Designing a minibinder for Staphylococcus protein vraC

The target is protein vraC from Staphylococcus, with the sequence: MPHYSNVGHTETRHIKVDQTTLHTYQALFDMSLSQEIPLLFFARYWRDFTIFQPFVGAEVMLVDTTLKYVTPLYCDESIKATLTFKSAKQIKNFEQFRFELVLNDSNVIQQTFVRRDS

The starting binder is: EWERIRTRYYEKDGKHYARARSPKLTSELVKALLIQLVYLMPRFRRMVEKGAKVTPVRDGNTVIFRFD

Folding the sequences together gives this model.
């Protein structure tokens, strides 16, 4: 596994969501138009992180999501996004990978992915 | 304070299904889960790009997305 060495690594990026991008998302899914960003909207940014690149295009399956919503997030503001590669484990026929995204040092998204081991 | 969503996958009669369960499954969460599947999972993204229809069926704390 060429990327187990990244376990424990963090990567910080600053994200600004413009109003047009947010409203396109909200309209596509028949959500209320708002300046407040739904927490899971940030799932679109995982592939911008270097530590997530090995999983882009891979046949991984999302099996668990955990959320902590503390403070609202707004478009047109700079949002600090810190992604951590929390763990990688071999579980029988599967590899399990866990990531944590922290937004503005408060909101948290934790996601667990699995990949079938060949 | 923490919300948890568990997602599992299966195939039946040549169709692909994603089943998500959460103790507080709101309509907003169902919509967000669908976009997560499309953004994060290449198989489902490819199906939608090829025109697959997605039919959500909700039963209490469970939603099943069928990809046709």
């Amino acid at each position: 596994m060429p990327h187990y060495s990244n376990v424990g690594h963090t990567e910080t990026r600053h994200i600004k969501v413009d109003q047009t991008t947010l409203h396109t998302y909200q309209a596509l899914f028949d959500m209320s138009l708002s300046q407040e960003i739904p927490l899971l909207f940030f799932a679109r940014y995982w592939r911008d992180f270097t530590i997530f690149q090995p999983f882009v295009g891979a046949e991984v399956m999302l099996v668990d999501t955990t959320l902590k919503y503390v403070t609202p997030l707004y478009c047109d503001e700079s949002i600090k996004a810190t992604l951590t590669f929390k763990s990688a484990k071999q579980i029988k026929n599967f590899e399990q990978f866990r990531f944590e995204l922290v937004l503005n040092d408060s909101n948290v998204i934790q996601q667990t992915f699995v990949r079938r081991d060949s | 304070e923490w919300e948890r969503i568990r997602t599992r996958y299966y195939e039946k009669d040549g169709k692909h299904y994603a089943r998500a369960r959460s103790p507080k499954l709101t309509s907003e969460l169902v919509k967000a889960l669908l976009i997560q599947l499309v953004y994060l999972m290449p198989r489902f993204r490819r199906m939608v790009e090829k025109g697959a229809k997605v039919t959500p069926v909700r039963d209490g704390n469970t939603v099943i997305f069928r990809f046709d």

All structures and outcomes here come from computation, not measurement, and real binding may differ.

What does L29I do in the binder's first helix? Prediction: it is tolerated, and the starting design remains the incumbent. The leucine only grazes target L40, and isoleucine makes no lasting contact. Binder Y39 also loses its hydrogen bond to target R44, at no evident cost.

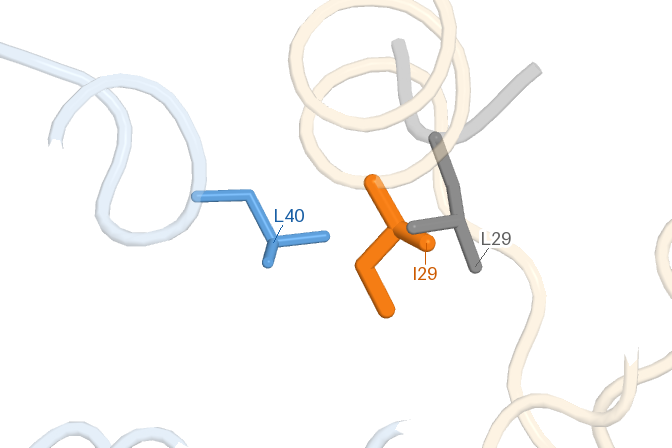
L29I beside target L40, with the old side chain in gray, the new one in orange and target residues in blue. Here and below, any dashes link polar atoms that lie close in one sampled model; a bond that most other predictions lack is treated as absent in the text.

How does L40I fare, further along that helix? Prediction: it ranks level with the incumbent and is not kept. The binder's leucine rests against target W46 and F113, whereas isoleucine, which branches closer to the backbone, meets target A43 and L62. One set of nonpolar contacts seems as good as the other.

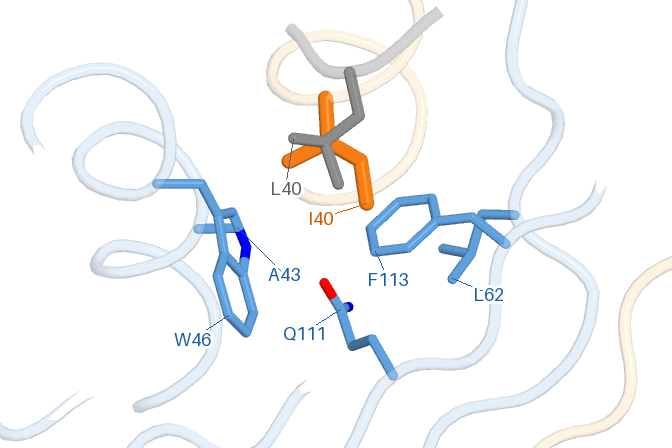
L40I with target A43, W46, L62, Q111 and F113.

What if E1K reverses the charge at the binder's N-terminus? Prediction: the ranking hardly moves, so the incumbent stays. Glutamate lies against target K68, while lysine just brushes target L67, K68 and Y69. Chain ends are often mobile, which may let a lysine avoid the like charge nearby.

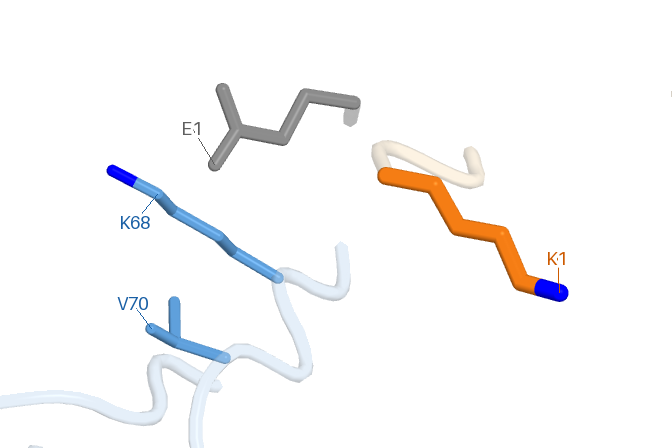
E1K with target K68 and V70.

What comes of Y9W+R46F, in the binder's first strand and second helix? Prediction: the pair weakens binding and is dropped. Tryptophan keeps the tyrosine's contacts with target M61 and L62, including a hydrogen bond to the L62 backbone. Phenylalanine gives up the arginine's salt bridge to target E59, although binder R43 picks one up. Binder T7 loses its packing against target V63 and gains a hydrogen bond to the L62 backbone. Either change could be responsible.

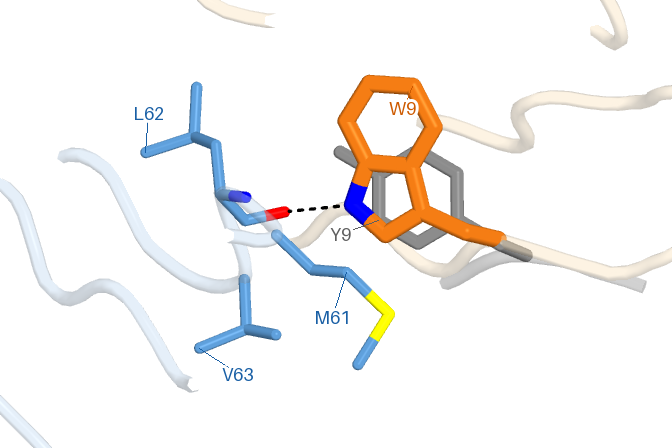
Y9W with target M61, L62 and V63.

Now consider E3V+I35D, in the first strand and first helix. How does it compare? Prediction: it ranks higher and becomes the incumbent. Binder position 3 keeps its backbone hydrogen bond to target L67, and valine generally suits a strand. Aspartate at 35 still lies against target Y25 and F29, as isoleucine did, and adds a salt bridge to target R44, which loses its hydrogen bond with binder Y39. The new charge pair is a plausible source of the gain, but neither change is tested alone.

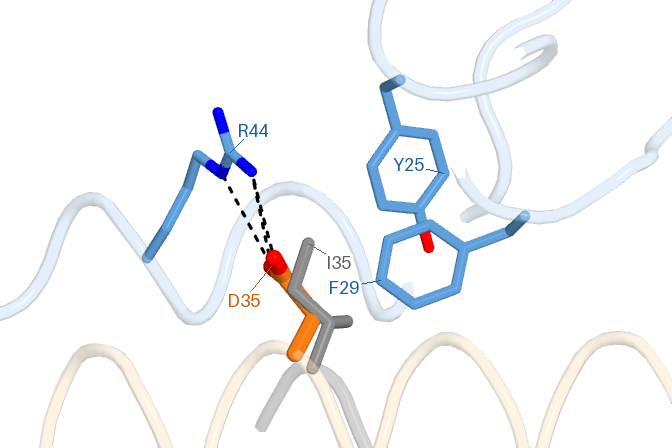
I35D with target Y25, F29 and R44.

Does V3I make a difference at the strand position just changed? Prediction: it is neutral, and valine stays. Both residues hydrogen bond to target L67 through the backbone, and both are branched side chains that favor strands. The extra carbon finds no new contact.

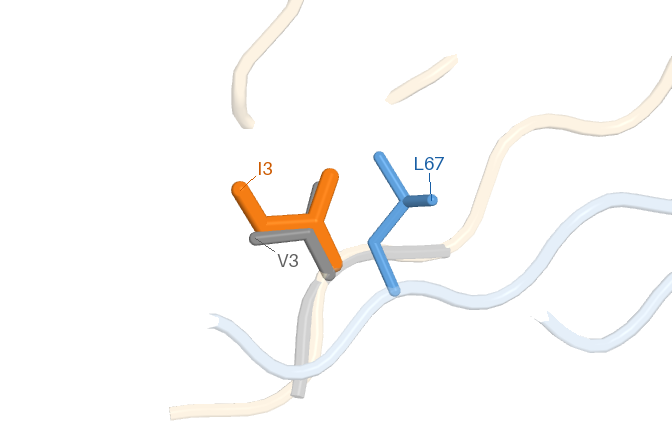
V3I with target L67.

What happens with W2Y, just before that strand? Prediction: it is tolerated, but not adopted. The binder's tryptophan spreads across target T66, L67, K68, V108 and Q110, while the smaller tyrosine reaches only T66. Meanwhile binder E1 gains a backbone hydrogen bond with target Y69, and binder V3 settles against target L67, which may make up for the lost surface.

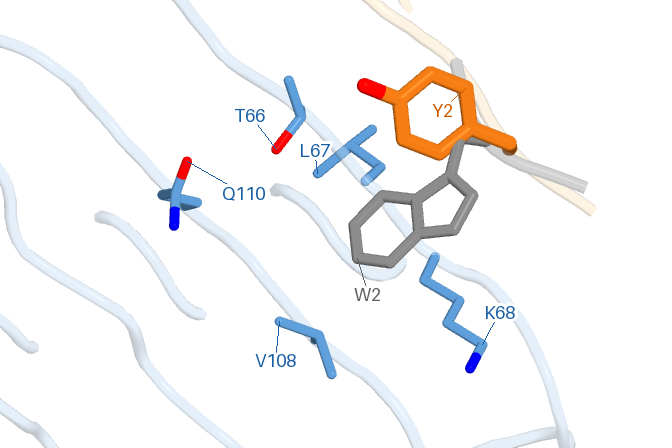
W2Y with target T66, L67, K68, V108 and Q110.

And E28L, which removes a charge from the first helix? Prediction: it ranks alongside the incumbent, which stands. Glutamate and leucine both touch M31 in a target loop. Leucine might seem the more natural partner for methionine, but the carbon stem of glutamate apparently serves equally well.

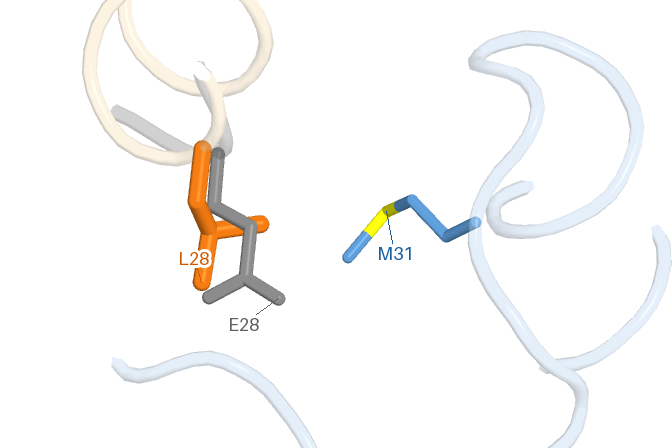
E28L with target M31.

How does the first strand respond to R4F? Prediction: binding is essentially unchanged, and arginine is retained. The binder loses a salt bridge with target D64 and instead lays a ring against target T66. This looks like an even trade of charge pairing for packing.

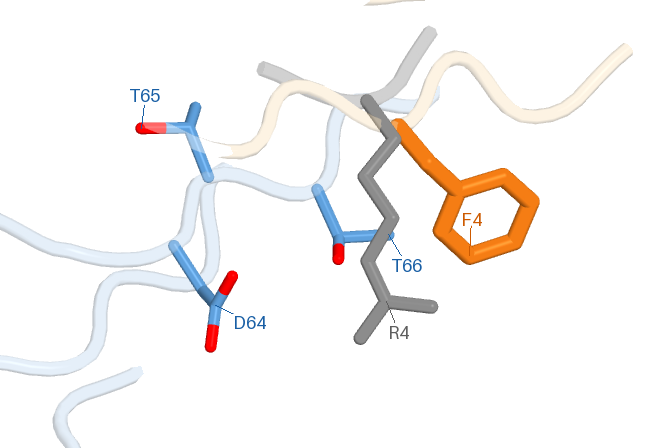
R4F with target D64, T65 and T66.

What about L40D, which puts an acid in place of a nonpolar helix residue? Prediction: it is advantageous, and this design takes over as incumbent. Here the binder's leucine contacts target W46, R47, F52 and F113. Aspartate gives up that packing for a salt bridge with R47, and binder Y39 comes away from target R44. Since isoleucine earlier did no better than leucine, pairing with the arginine seems worth more than nonpolar contact at this spot.

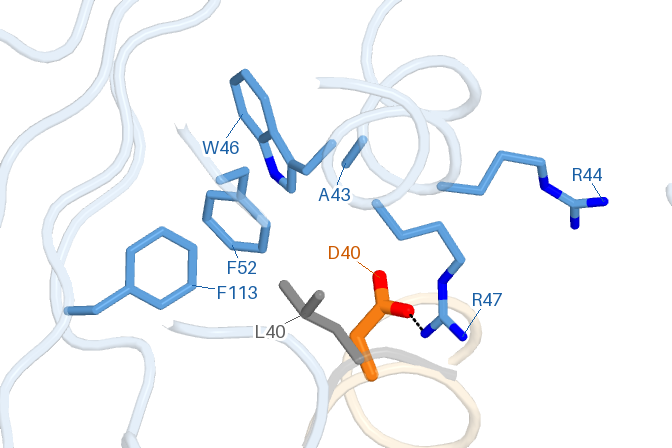
L40D with target A43, R44, W46, R47, F52 and F113.

Where does V3E+L34V leave the design? Prediction: it binds far worse and is discarded. Binder position 3 returns to its original glutamate, with the backbone bond to target L67 intact. In the helix, leucine 34 had rested against target F29, and the shorter valine loses that contact. Valine is also a poorer helix former, and glutamate a poorer strand former than valine. Any of these effects could contribute, and the paired changes cannot be separated.

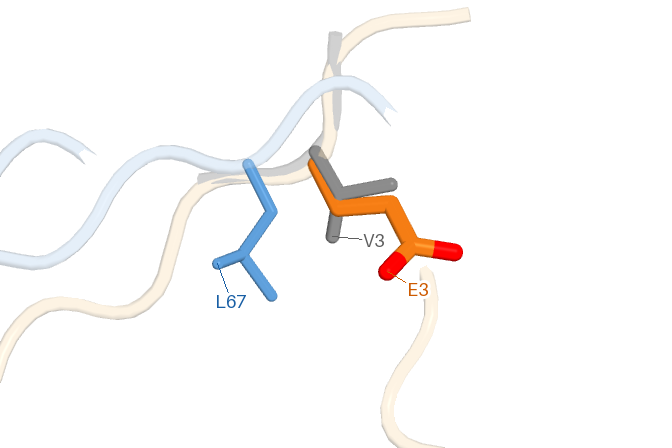
V3E with target L67.

What follows from Y39R, between the helix's two new aspartates? Prediction: it strengthens binding and gives a new incumbent. Tyrosine 39 had offered a backbone hydrogen bond to target R47. Arginine instead lies against target R44, despite their like charges. Elsewhere, binder E28 gains contact with target P38, and the backbone of binder A32 hydrogen bonds to target Y25. The local contacts do not readily explain the gain, though arginines can stack, and binder D35 and D40 may offset the repulsion.

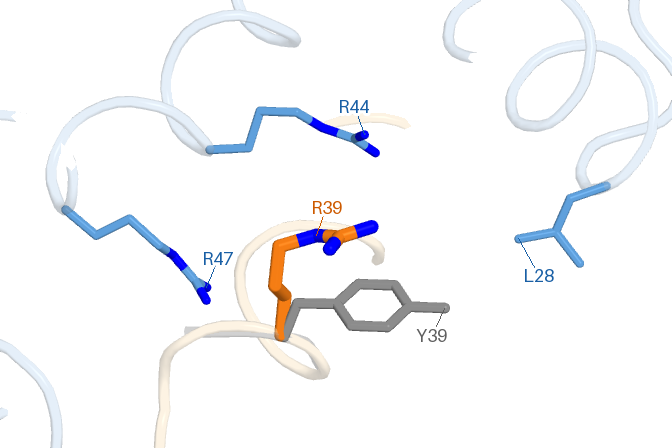
Y39R with target L28, R44 and R47.

How does L29I behave in this altered helix? Prediction: it is again tolerated, with no reason to replace the incumbent. The binder's leucine now sits against target L40, while isoleucine contacts target L67, and binder I5 gains packing with target T65 and L67. The nonpolar contacts seem to rearrange without net benefit.

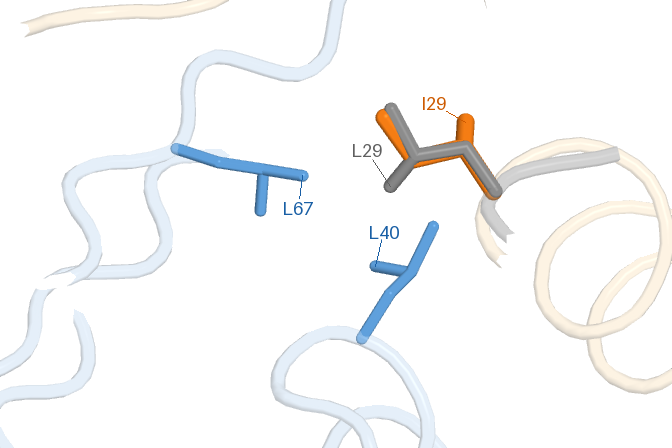
L29I with target L40 and L67.

What does the N-terminus make of a ring, with E1Y? Prediction: the design ranks lower, so glutamate stays. In the incumbent, binder E1 touches target K68 and forms a salt bridge with it. Tyrosine turns to target Y69, packing against it and making a backbone hydrogen bond. Binder W2 loses target L67, V108 and Q110, while binder E28 gains target M31. Lysine at position 1 was tolerated earlier, so losing the acid may not be the whole reason. The displaced tryptophan may add to the cost, although W2Y shed those contacts harmlessly.

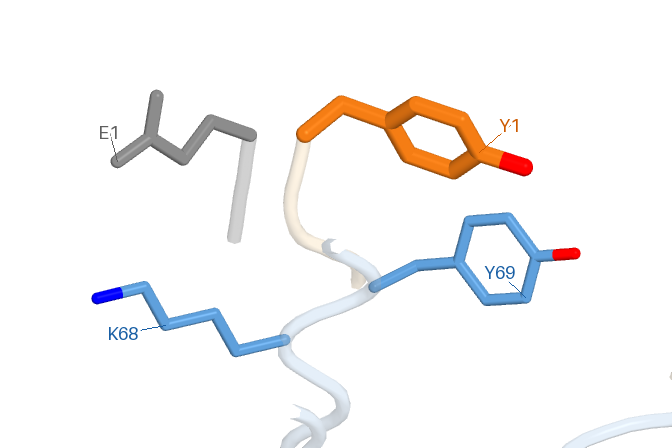
E1Y with target K68 and Y69.

Does S27E, early in the first helix, alter anything? Prediction: it has no appreciable effect and is not carried forward. Neither serine nor glutamate holds a contact with the target, so the added charge has no partner there.

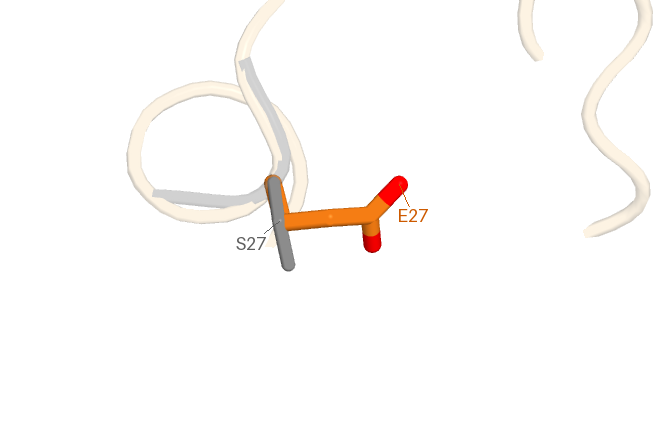
S27E, with no target residue close enough to be drawn.

What is the result of L33I+D40A, both in that helix? Prediction: the pair is damaging, and the incumbent holds. Binder L33 only skims target L40 and L62, and isoleucine skims L40 alone. Alanine at 40 loses the salt bridge to target R47 and puts nothing in its place. Binder I5 and E28 gain contacts with target T65 and M31, while binder R4 and P42 lose packing with target D64 and E59. The missing salt bridge is a likely cause, in keeping with L40D, but L33I may share the blame.

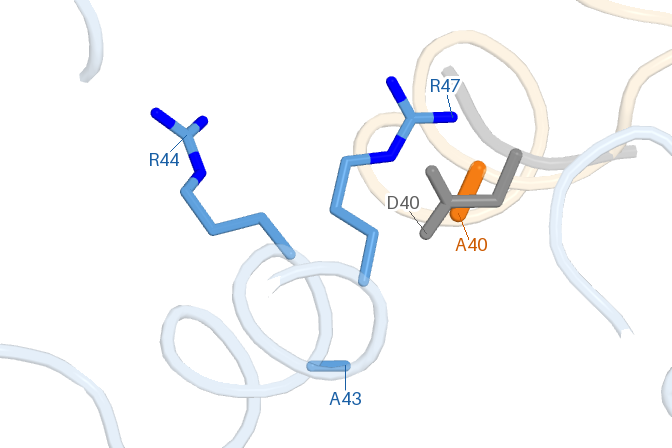
D40A with target A43, R44 and R47.

The best design overall carries E3V+I35D+Y39R+L40D. It ranks far higher than the start, and its interface is predicted with confidence. Its sequence is: EWVRIRTRYYEKDGKHYARARSPKLTSELVKALLDQLVRDMPRFRRMVEKGAKVTPVRDGNTVIFRFD

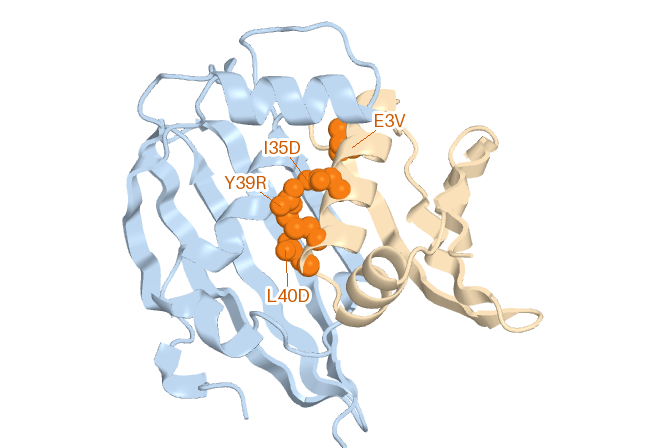
The whole final complex, with the target in pale blue, the binder in pale orange and the side chains that differ from the start as orange spheres.

What, then, does vraC want from a binder? The predictions favor a strand that pairs with the target's own, through backbone hydrogen bonds from binder positions 3, 5 and 7 to target L67, T65 and V63. Valine or isoleucine suits position 3. Position 2 accepts tryptophan or tyrosine, and position 4 accepts either arginine facing target D64 or phenylalanine against target T66. Binder Y9, M41 and F44 supply nonpolar cover around target M61, and binder R46 pairs with target E59, though none of these is tested alone.

On the first helix, the predictions favor acids facing the target's arginines. The clearest case is aspartate at binder position 40, opposite target R47. Aspartate at 35, opposite target R44 and beside Y25 and F29, probably helps too, and between these acids arginine at 39 is preferred to tyrosine. The changes tried at binder positions 27, 28 and 29 make little difference.

The predictions argue against tyrosine at position 1, and against the combinations Y9W+R46F, L33I+D40A and, above all, V3E+L34V. The cautious reading is to keep a strand-forming residue at 3, leucine at 34 and the salt bridges from 40 and 46.